Q: What surface does this minibinder cover on its target, a DUF721 domain-containing protein from a Poribacteria bacterium?

Target sequence: MMQYKNTKKNLTEFQSAVVEVYRQQLAKYLPGVDILDAFATDGIIQVRLNDAAMRDFATGKRVVRLAIKVEDQFNVTLLPHVIPHEN

Starting binder: SEEREEVEELLIQIISLIQKIIIEIEDGPIADVRDKIDRRLPILPRLIDKFPAMAGDEDDEEIRELQYLMSSLYEKLKRLLEEAIAEEEND

Computed backbone of the complex, before any changes:
């Protein structure tokens, strides 16, 4: 039972606040892009997004740019899961 | 399968982090983002080094190929960073 099912951990209160700021930024600048899940892995705040984030290249870039601004504001590593659609 | 899902999650993390660093390099200037990139770039080899554990005790050719591909992307990212630094120094 000590087998690690995954590296995912529940967010701390601080990390949850960071994710909430990111959610608000997405809602403001990229309506339609929604957070499906958020967790911590290896000290990195991971954010899973709906398909709208991955449907075109420009949107994926904006999703990442918003995350970078939040990272800078809170001095964290915040990683939205976005895969470029172009290829 | 749970093993395939773990591999896919690792690939997503690696590719997403590479994309984020590329965007930071492109948006620059490098002098403003260099310290952030230097702190985050080493995360990539740590993630890539997780691939052998996903094969378990068995030799898995697909896992080896994925690790090689991700390592190749990491090397290209480092070269991109070196080029961006060189271009800024010539301004």
């Amino acid at each position: 039972m000590m087998q690690y099912k995954n590296t995912k951990k529940n967010l701390t209160e601080f990390q949850s606040a960071v994710v909430e700021v990111y959610r608000q930024q997405l809602a403001k600048y990229l309506p339609g892009v929604d957070i499906l899940d958020a967790f911590a892995t290896d000290g990195i705040i991971q954010v899973r997004l709906n398909d709208a984030a991955m449907r075109d290249f420009a949107t994926g870039k904006r999703v990442v740019r918003l995350a970078i601004k939040v990272e800078d504001q809170f001095n964290v590593t915040l990683l939205p899961h976005v895969i470029p659609h172009e290829n | 399968s749970e093993e395939r899902e773990e591999v896919e999650e690792l690939l997503i993390q690696i590719i997403s982090l590479i994309q984020k660093i590329i965007i930071e390099i492109e948006d620059g200037p490098i002098a403003d983002v260099r310290d952030k990139i230097d702190r985050r770039l080493p995360i990539l080899p740590r993630l890539i080094d997780k691939f052998p554990a996903m094969a378990g005790d068995e030799d898995d050719e697909e896992i080896r190929e994925l690790q090689y591909l991700m390592s190749s992307l990491y090397e290209k990212l480092k070269r991109l960073l070196e080029e961006a630094i060189a271009e800024e120094e010539n301004d």

A: It covers one face of a helix and the neighbouring strands and loops, a mix of hydrophobic and charged side chains. Every structure and outcome here is computed, not measured.

Q: The binder's Glu9 and Glu26 form salt bridges with the target's Lys8 and Lys61. Is binding lower or higher with arginine in place of both?

A: Far lower, by prediction, and no reliable pose emerges. Both attractions probably become repulsions, though their shares can't be separated.

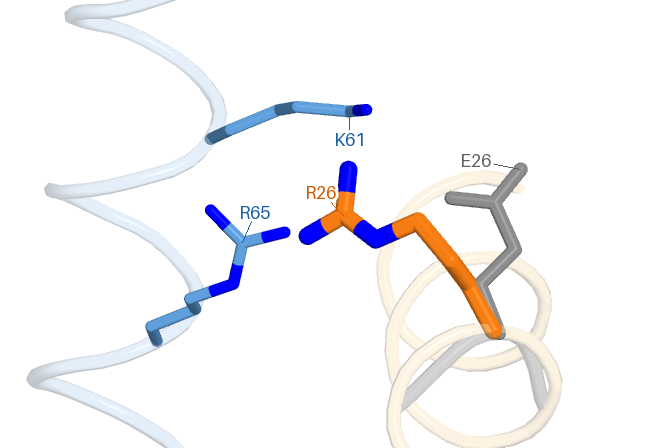
Arginine in place of Glu26, laid onto the earlier pose near the target's Lys61 and Arg65, with the old side chain gray, the new orange and target residues blue. Throughout, dashed lines are the polar contacts of just the one model drawn; only those that persist from model to model count as bonds in the text.

Q: Does asparagine in place of Asp27, which pairs with the target's Arg65, make the binder stickier?

A: No, it is predicted to be far less sticky, and its placement becomes uncertain. Asparagine is similar in size but neutral, so the negative charge seems to matter.

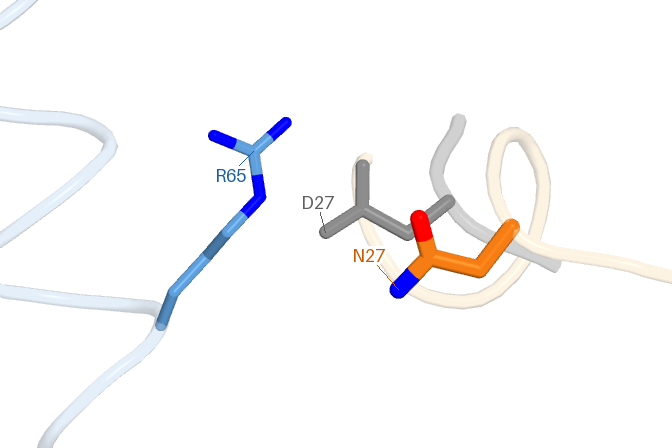
Asparagine in place of Asp27, by the target's Arg65.

Q: The binder's Ser16 touches the target's Leu79 and hydrogen-bonds to its Val82 backbone, while the binder's Ile23 rests on target Lys61 and Val64. Do glutamine in place of Ser16 and valine in place of Ile23 gain affinity?

A: No, predicted affinity drops sharply, with no dependable pose. Glutamine may crowd a tight spot, but this trial isolates neither substitution.

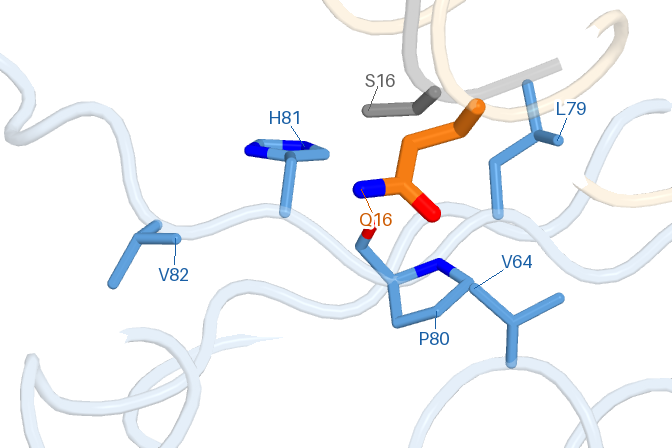
Glutamine in place of Ser16, near the target's Leu79, His81 and Val82.

Q: Do lysine in place of Asp27 and asparagine in place of Lys50, salt-bridge partners of the target's Arg65 and Asp42, help or hurt?

A: They hurt greatly in the prediction, leaving the pose unresolved. Losing the acid at binder position 27 was already costly alone, so the other substitution's effect is unknown.

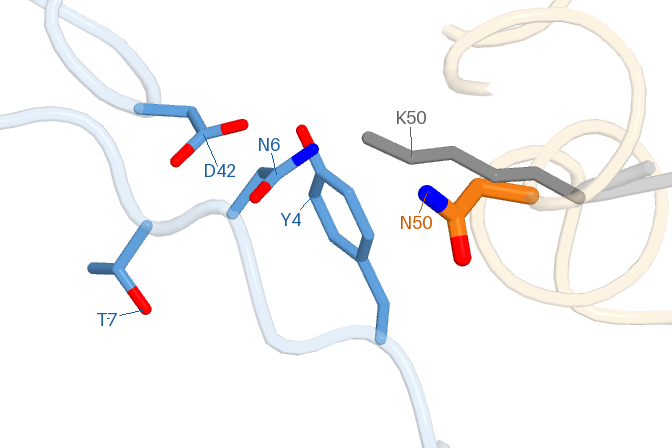
Asparagine in place of Lys50, near the target's Tyr4 and Asp42.

Q: With alanine in place of Ser16, beside the target's Leu79 and Val82, how does the binder compare with the running best?

A: It is predicted to bind far better and becomes the running best. Alanine keeps the contact with target Leu79 without the hydrogen bond, and the pose shifts. The binder's Lys36, Arg40 and Leu73 gain contacts with target Glu71, Thr77 and Pro84 respectively, while its Ile43 and Lys50 lose theirs. A small nonpolar group probably seats more easily here than a hydroxyl.

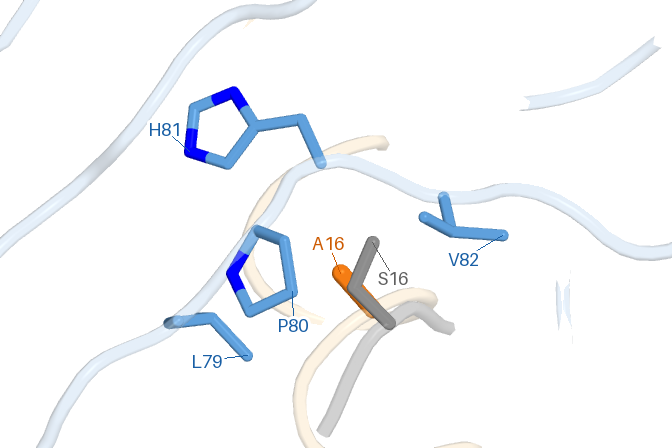
Alanine in place of Ser16, by the target's Leu79 and Val82.

Q: The binder's Glu24 lies against the target's Ile68, close to the like-charged Glu71, and the binder's Leu73 touches target Pro84. Is binding lower or higher with serine in place of Glu24 and valine in place of Leu73?

A: Much lower, as modelled, with no trustworthy pose. Both side chains shrink, so lost packing at either site may outweigh any relief from repulsion.

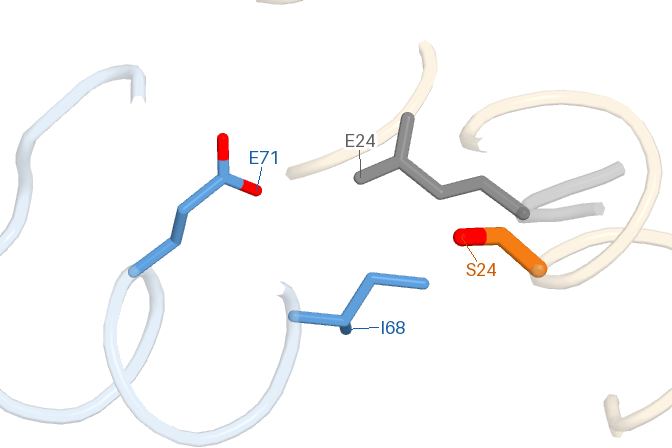
Serine in place of Glu24, near the target's Ile68 and Glu71.

Q: Does phenylalanine in place of Leu47, which has no stable target contact, make the binder stickier?

A: No, it is predicted to be about equally sticky, and Leu47 stays. The ring only grazes the target's Tyr4, probably burying too little to matter.

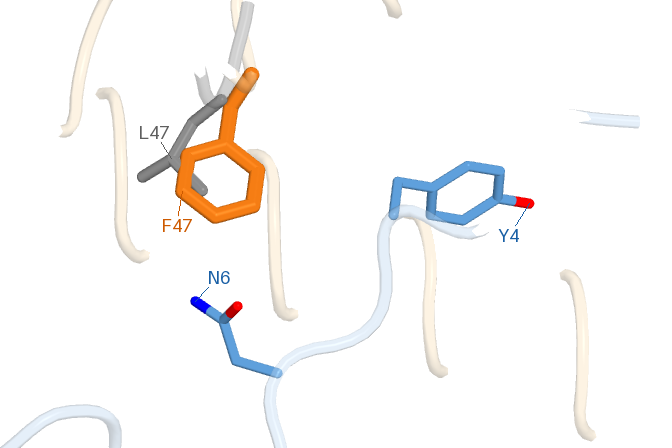
Phenylalanine in place of Leu47, near the target's Tyr4 and Asn6.

Q: Is tryptophan in place of Ile23, on the target's Lys61 and Val64, a gain-of-affinity substitution?

A: No, computed affinity is essentially unchanged, so it isn't kept. The ring additionally reaches target Phe57, Gly60 and Val82, but the binder's Ile12 loses target Ile83 and its Arg40 loses target Thr77. Gains and losses may cancel.

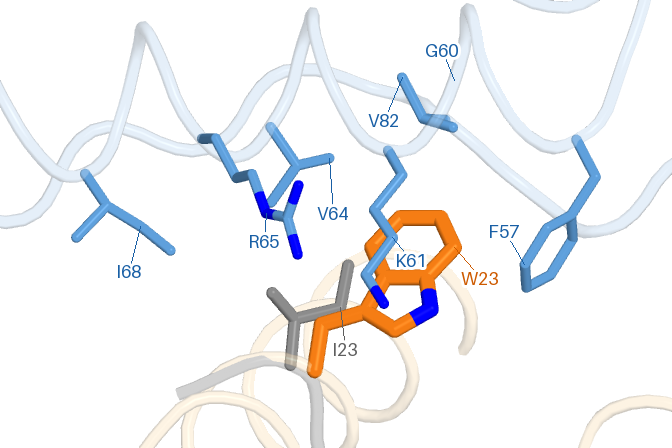
Tryptophan in place of Ile23, among the target's Phe57, Lys61, Val64 and Val82.

Q: The binder's Lys20 lies across the target's Val64, Ile68 and Leu79 and pairs with its Glu71. Does glutamate in place of Lys20 help or hurt?

A: It is predicted to hurt badly. Glutamate keeps that packing but puts a negative charge beside target Glu71, the likely cause. The binder's Ile15, Ala16 and Gln19 also lose contacts, and gains elsewhere don't compensate.

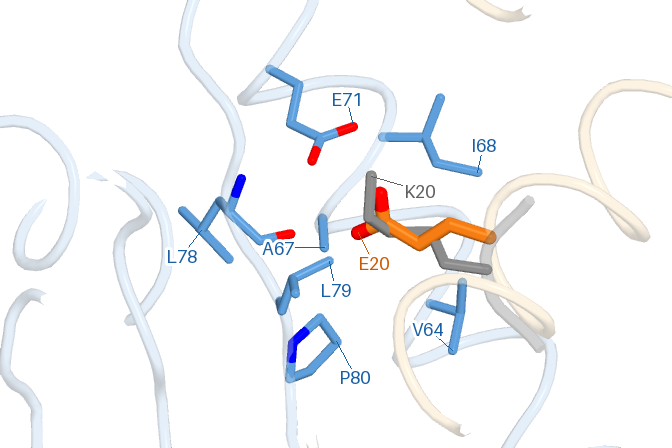
Glutamate in place of Lys20, near the target's Val64, Ile68, Glu71 and Leu79.

Q: With lysine in place of Leu73, which touches the target's Pro84, how does the binder compare?

A: Its predicted binding is worse. Lysine still reaches that proline, but the binder's Arg40 loses its hydrogen bond to target Thr77. A charged side chain may suit the nonpolar ring less well.

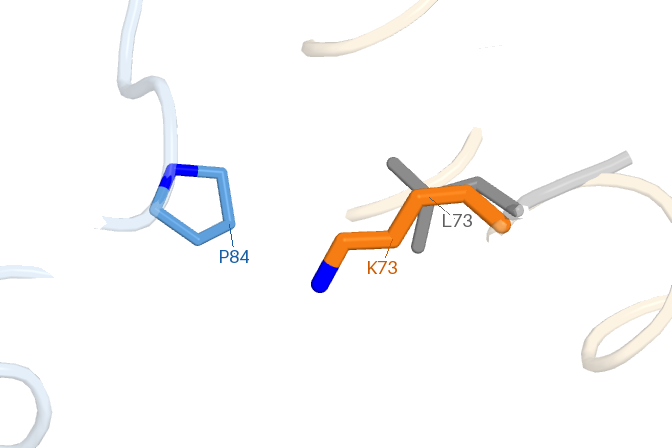
Lysine in place of Leu73, by the target's Pro84.

Q: Is binding lower or higher with isoleucine in place of Pro52, which makes no lasting target contact?

A: Higher, by prediction, and this becomes the running best. Isoleucine makes no steady contact either, but the binder's Lys50 regains its salt bridge with target Asp42. Removing a proline may steady the binder's second helix.

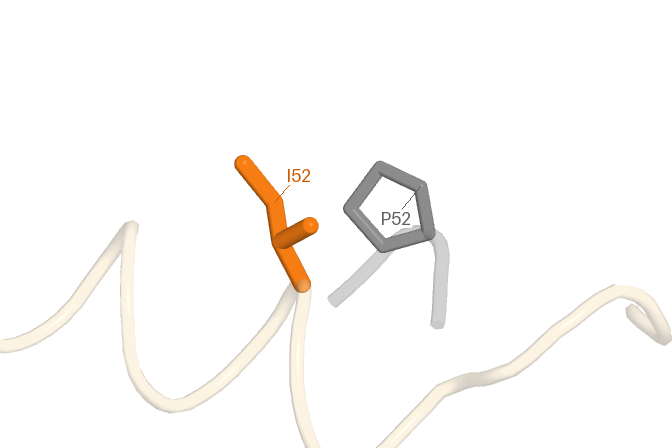
Isoleucine in place of Pro52, with no target residue close enough to draw.

Q: Does lysine in place of Gln13, which leans on the target's Gln46, make the binder stickier?

A: No, less sticky in the prediction. Lysine keeps that contact and adds a hydrogen bond to target Thr41 and a salt bridge with target Asp42, while the binder's Ala16 loses target His81. The new bonds may not repay the cost of stripping water from a charge.

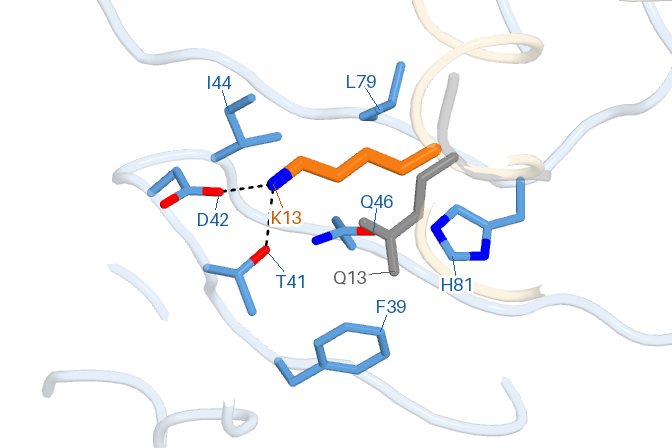
Lysine in place of Gln13, near the target's Thr41, Asp42 and Gln46.

Q: The binder's Lys36 pairs with the target's Glu71 and Asp72, and the binder's Leu47 now brushes target Asp42. Do histidine in place of Lys36 and tyrosine in place of Leu47 gain affinity?

A: No, they reduce predicted affinity. Histidine only hydrogen-bonds to target Asp72, while tyrosine meets target Ile44 and hydrogen-bonds to the target's Thr41 backbone. The lost salt bridges are a plausible cause, though neither substitution is tested alone.

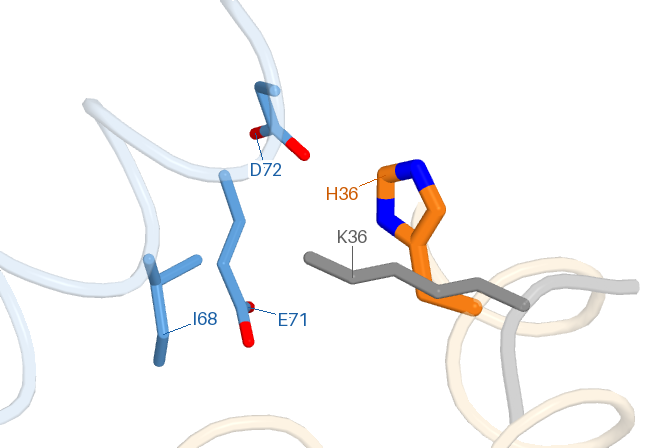
Histidine in place of Lys36, near the target's Glu71 and Asp72.

Q: Does lysine in place of Leu69, another neighbour of the target's Pro84, help or hurt?

A: It hurts predicted binding. Lysine touches target Ile83 and hydrogen-bonds to the target's Pro84 backbone. The binder's Glu26 gains a salt bridge with target Lys61, but its Lys36 loses target Glu71. This nonpolar patch may again prefer leucine to a charge.

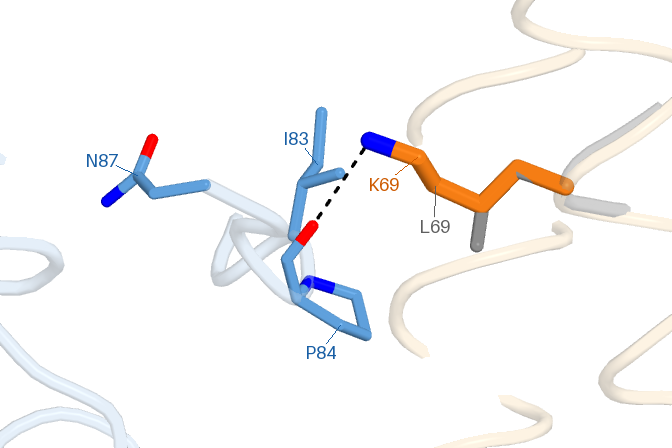
Lysine in place of Leu69, near the target's Ile83 and Pro84.

Q: The binder's Gln19 touches the target's Pro84, and the binder's Glu24 still sits by target Ile68 and Glu71. With phenylalanine in place of Gln19 and tyrosine in place of Glu24, how does the binder compare?

A: It is predicted to bind better, and both carry forward. Phenylalanine nestles among the target's Phe57, Lys61, Val64, Val82 and Pro84. Tyrosine covers target Ile68 and hydrogen-bonds to target Glu71 and Asp72. Elsewhere, the binder's Gln13 and Lys20 gain hydrogen bonds, while its Lys36 lets go of target Glu71. Filling a hydrophobic hollow and removing a repulsion could both contribute, so the credit belongs to the pair.

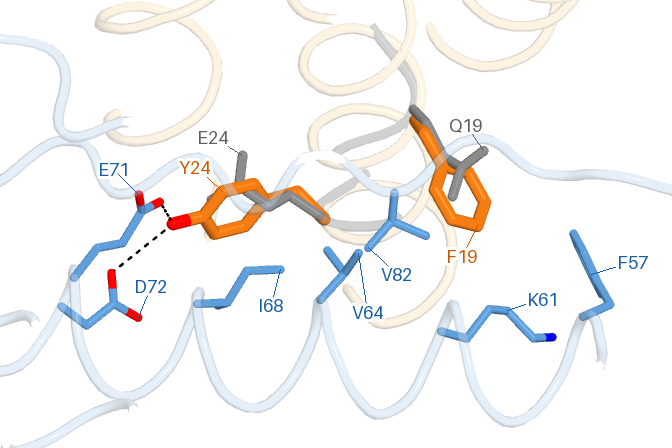
Phenylalanine in place of Gln19 and tyrosine in place of Glu24, near the target's Phe57, Val64, Ile68, Glu71 and Asp72.

Q: Neither Ser72 nor Tyr74 of the binder has a stable target contact. Is binding lower or higher with glutamate in place of Ser72 and phenylalanine in place of Tyr74?

A: Lower, as computed. Neither new residue engages the target, so the contacts don't explain it.

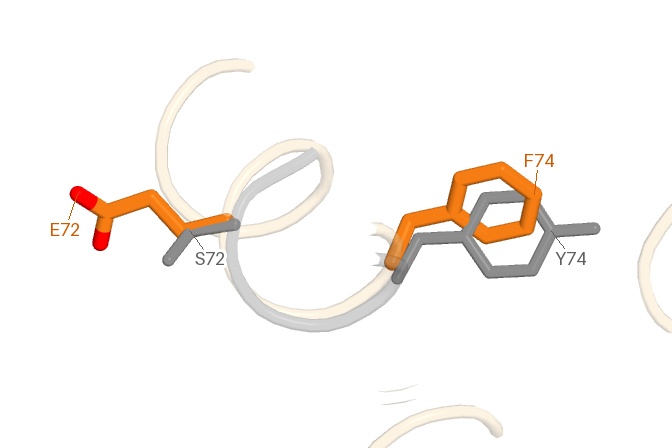
Glutamate in place of Ser72 and phenylalanine in place of Tyr74, with no target residue close enough to draw.

Q: Does methionine in place of Lys78, also without a steady target contact, make the binder stickier?

A: No, predicted stickiness is about the same, and Lys78 stays. Methionine likewise remains off the interface.

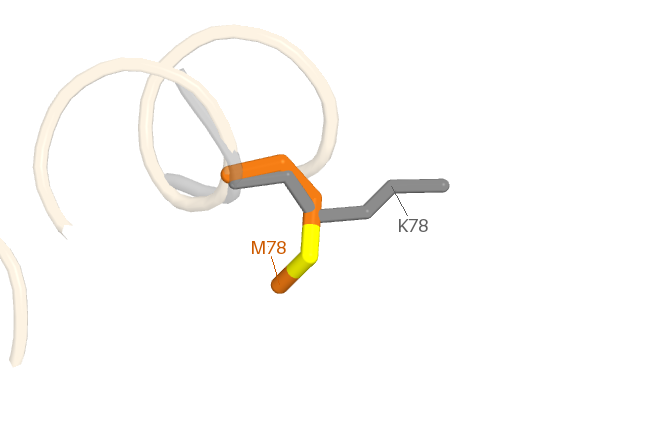
Methionine in place of Lys78, with no target residue close enough to draw.

Q: Is lysine in place of Ile85, which makes no regular contact with the target, a gain-of-affinity substitution?

A: No, modelled affinity is about unchanged, and it isn't adopted. The position seems too remote for the charge to matter.

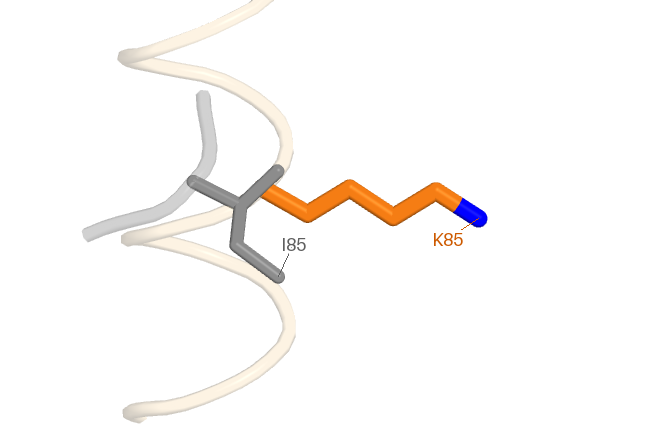
Lysine in place of Ile85, with no target residue close enough to draw.

Q: Does valine in place of Ile23, now on the target's Lys61, Val64 and Ile68, help or hurt?

A: Neither, by prediction, so Ile23 stays. Valine gives up target Lys61, which the binder's Glu26 picks up, and the binder's Lys20 regains target Leu79. This tolerance hints that glutamine at binder position 16 drove the earlier paired loss, though the surrounding design has changed.

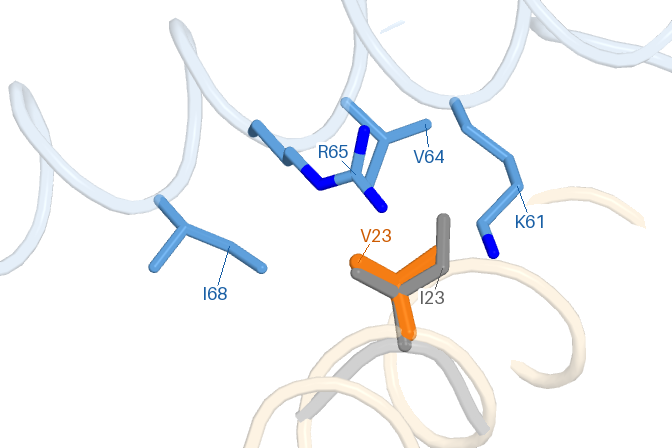
Valine in place of Ile23, near the target's Lys61, Val64 and Ile68.

Q: Which design is best overall?

A: The one with alanine in place of Ser16, phenylalanine in place of Gln19, tyrosine in place of Glu24 and isoleucine in place of Pro52. It is predicted to bind far better than the start, with a confidently modelled interface.

Final binder: SEEREEVEELLIQIIALIFKIIIYIEDGPIADVRDKIDRRLPILPRLIDKFIAMAGDEDDEEIRELQYLMSSLYEKLKRLLEEAIAEEEND

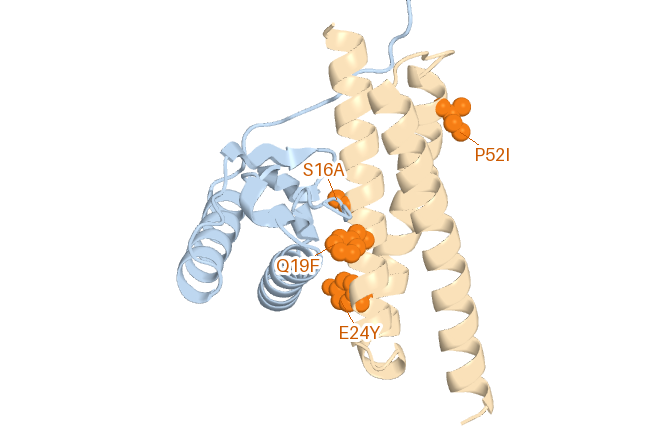
The final complex, with the target pale blue, the binder pale orange and side chains that differ from the start as orange spheres.

Q: What does this target want from a binder?

A: The predictions favor an interface carried mainly by the binder's first helix. They favor small, nonpolar alanine at binder position 16, against target Leu79, and an aromatic pair: phenylalanine at binder position 19, in the hollow by target Phe57 and Val82, and tyrosine at 24, over target Ile68. Binder position 23 accepts hydrophobic side chains of quite different sizes.

Around this core they favor matched charges, with the binder's Asp27 facing target Arg65 and the binder's Lys20, Lys36 and Arg40 facing target Glu71 and Asp72. Leucines at binder positions 69 and 73 and isoleucine over proline at 52 are also preferred.

They disfavor breaking those charge pairs, lysine at binder positions 13, 69 or 73, and probably bulk at 16. Extra contacts alone don't ensure better predicted binding.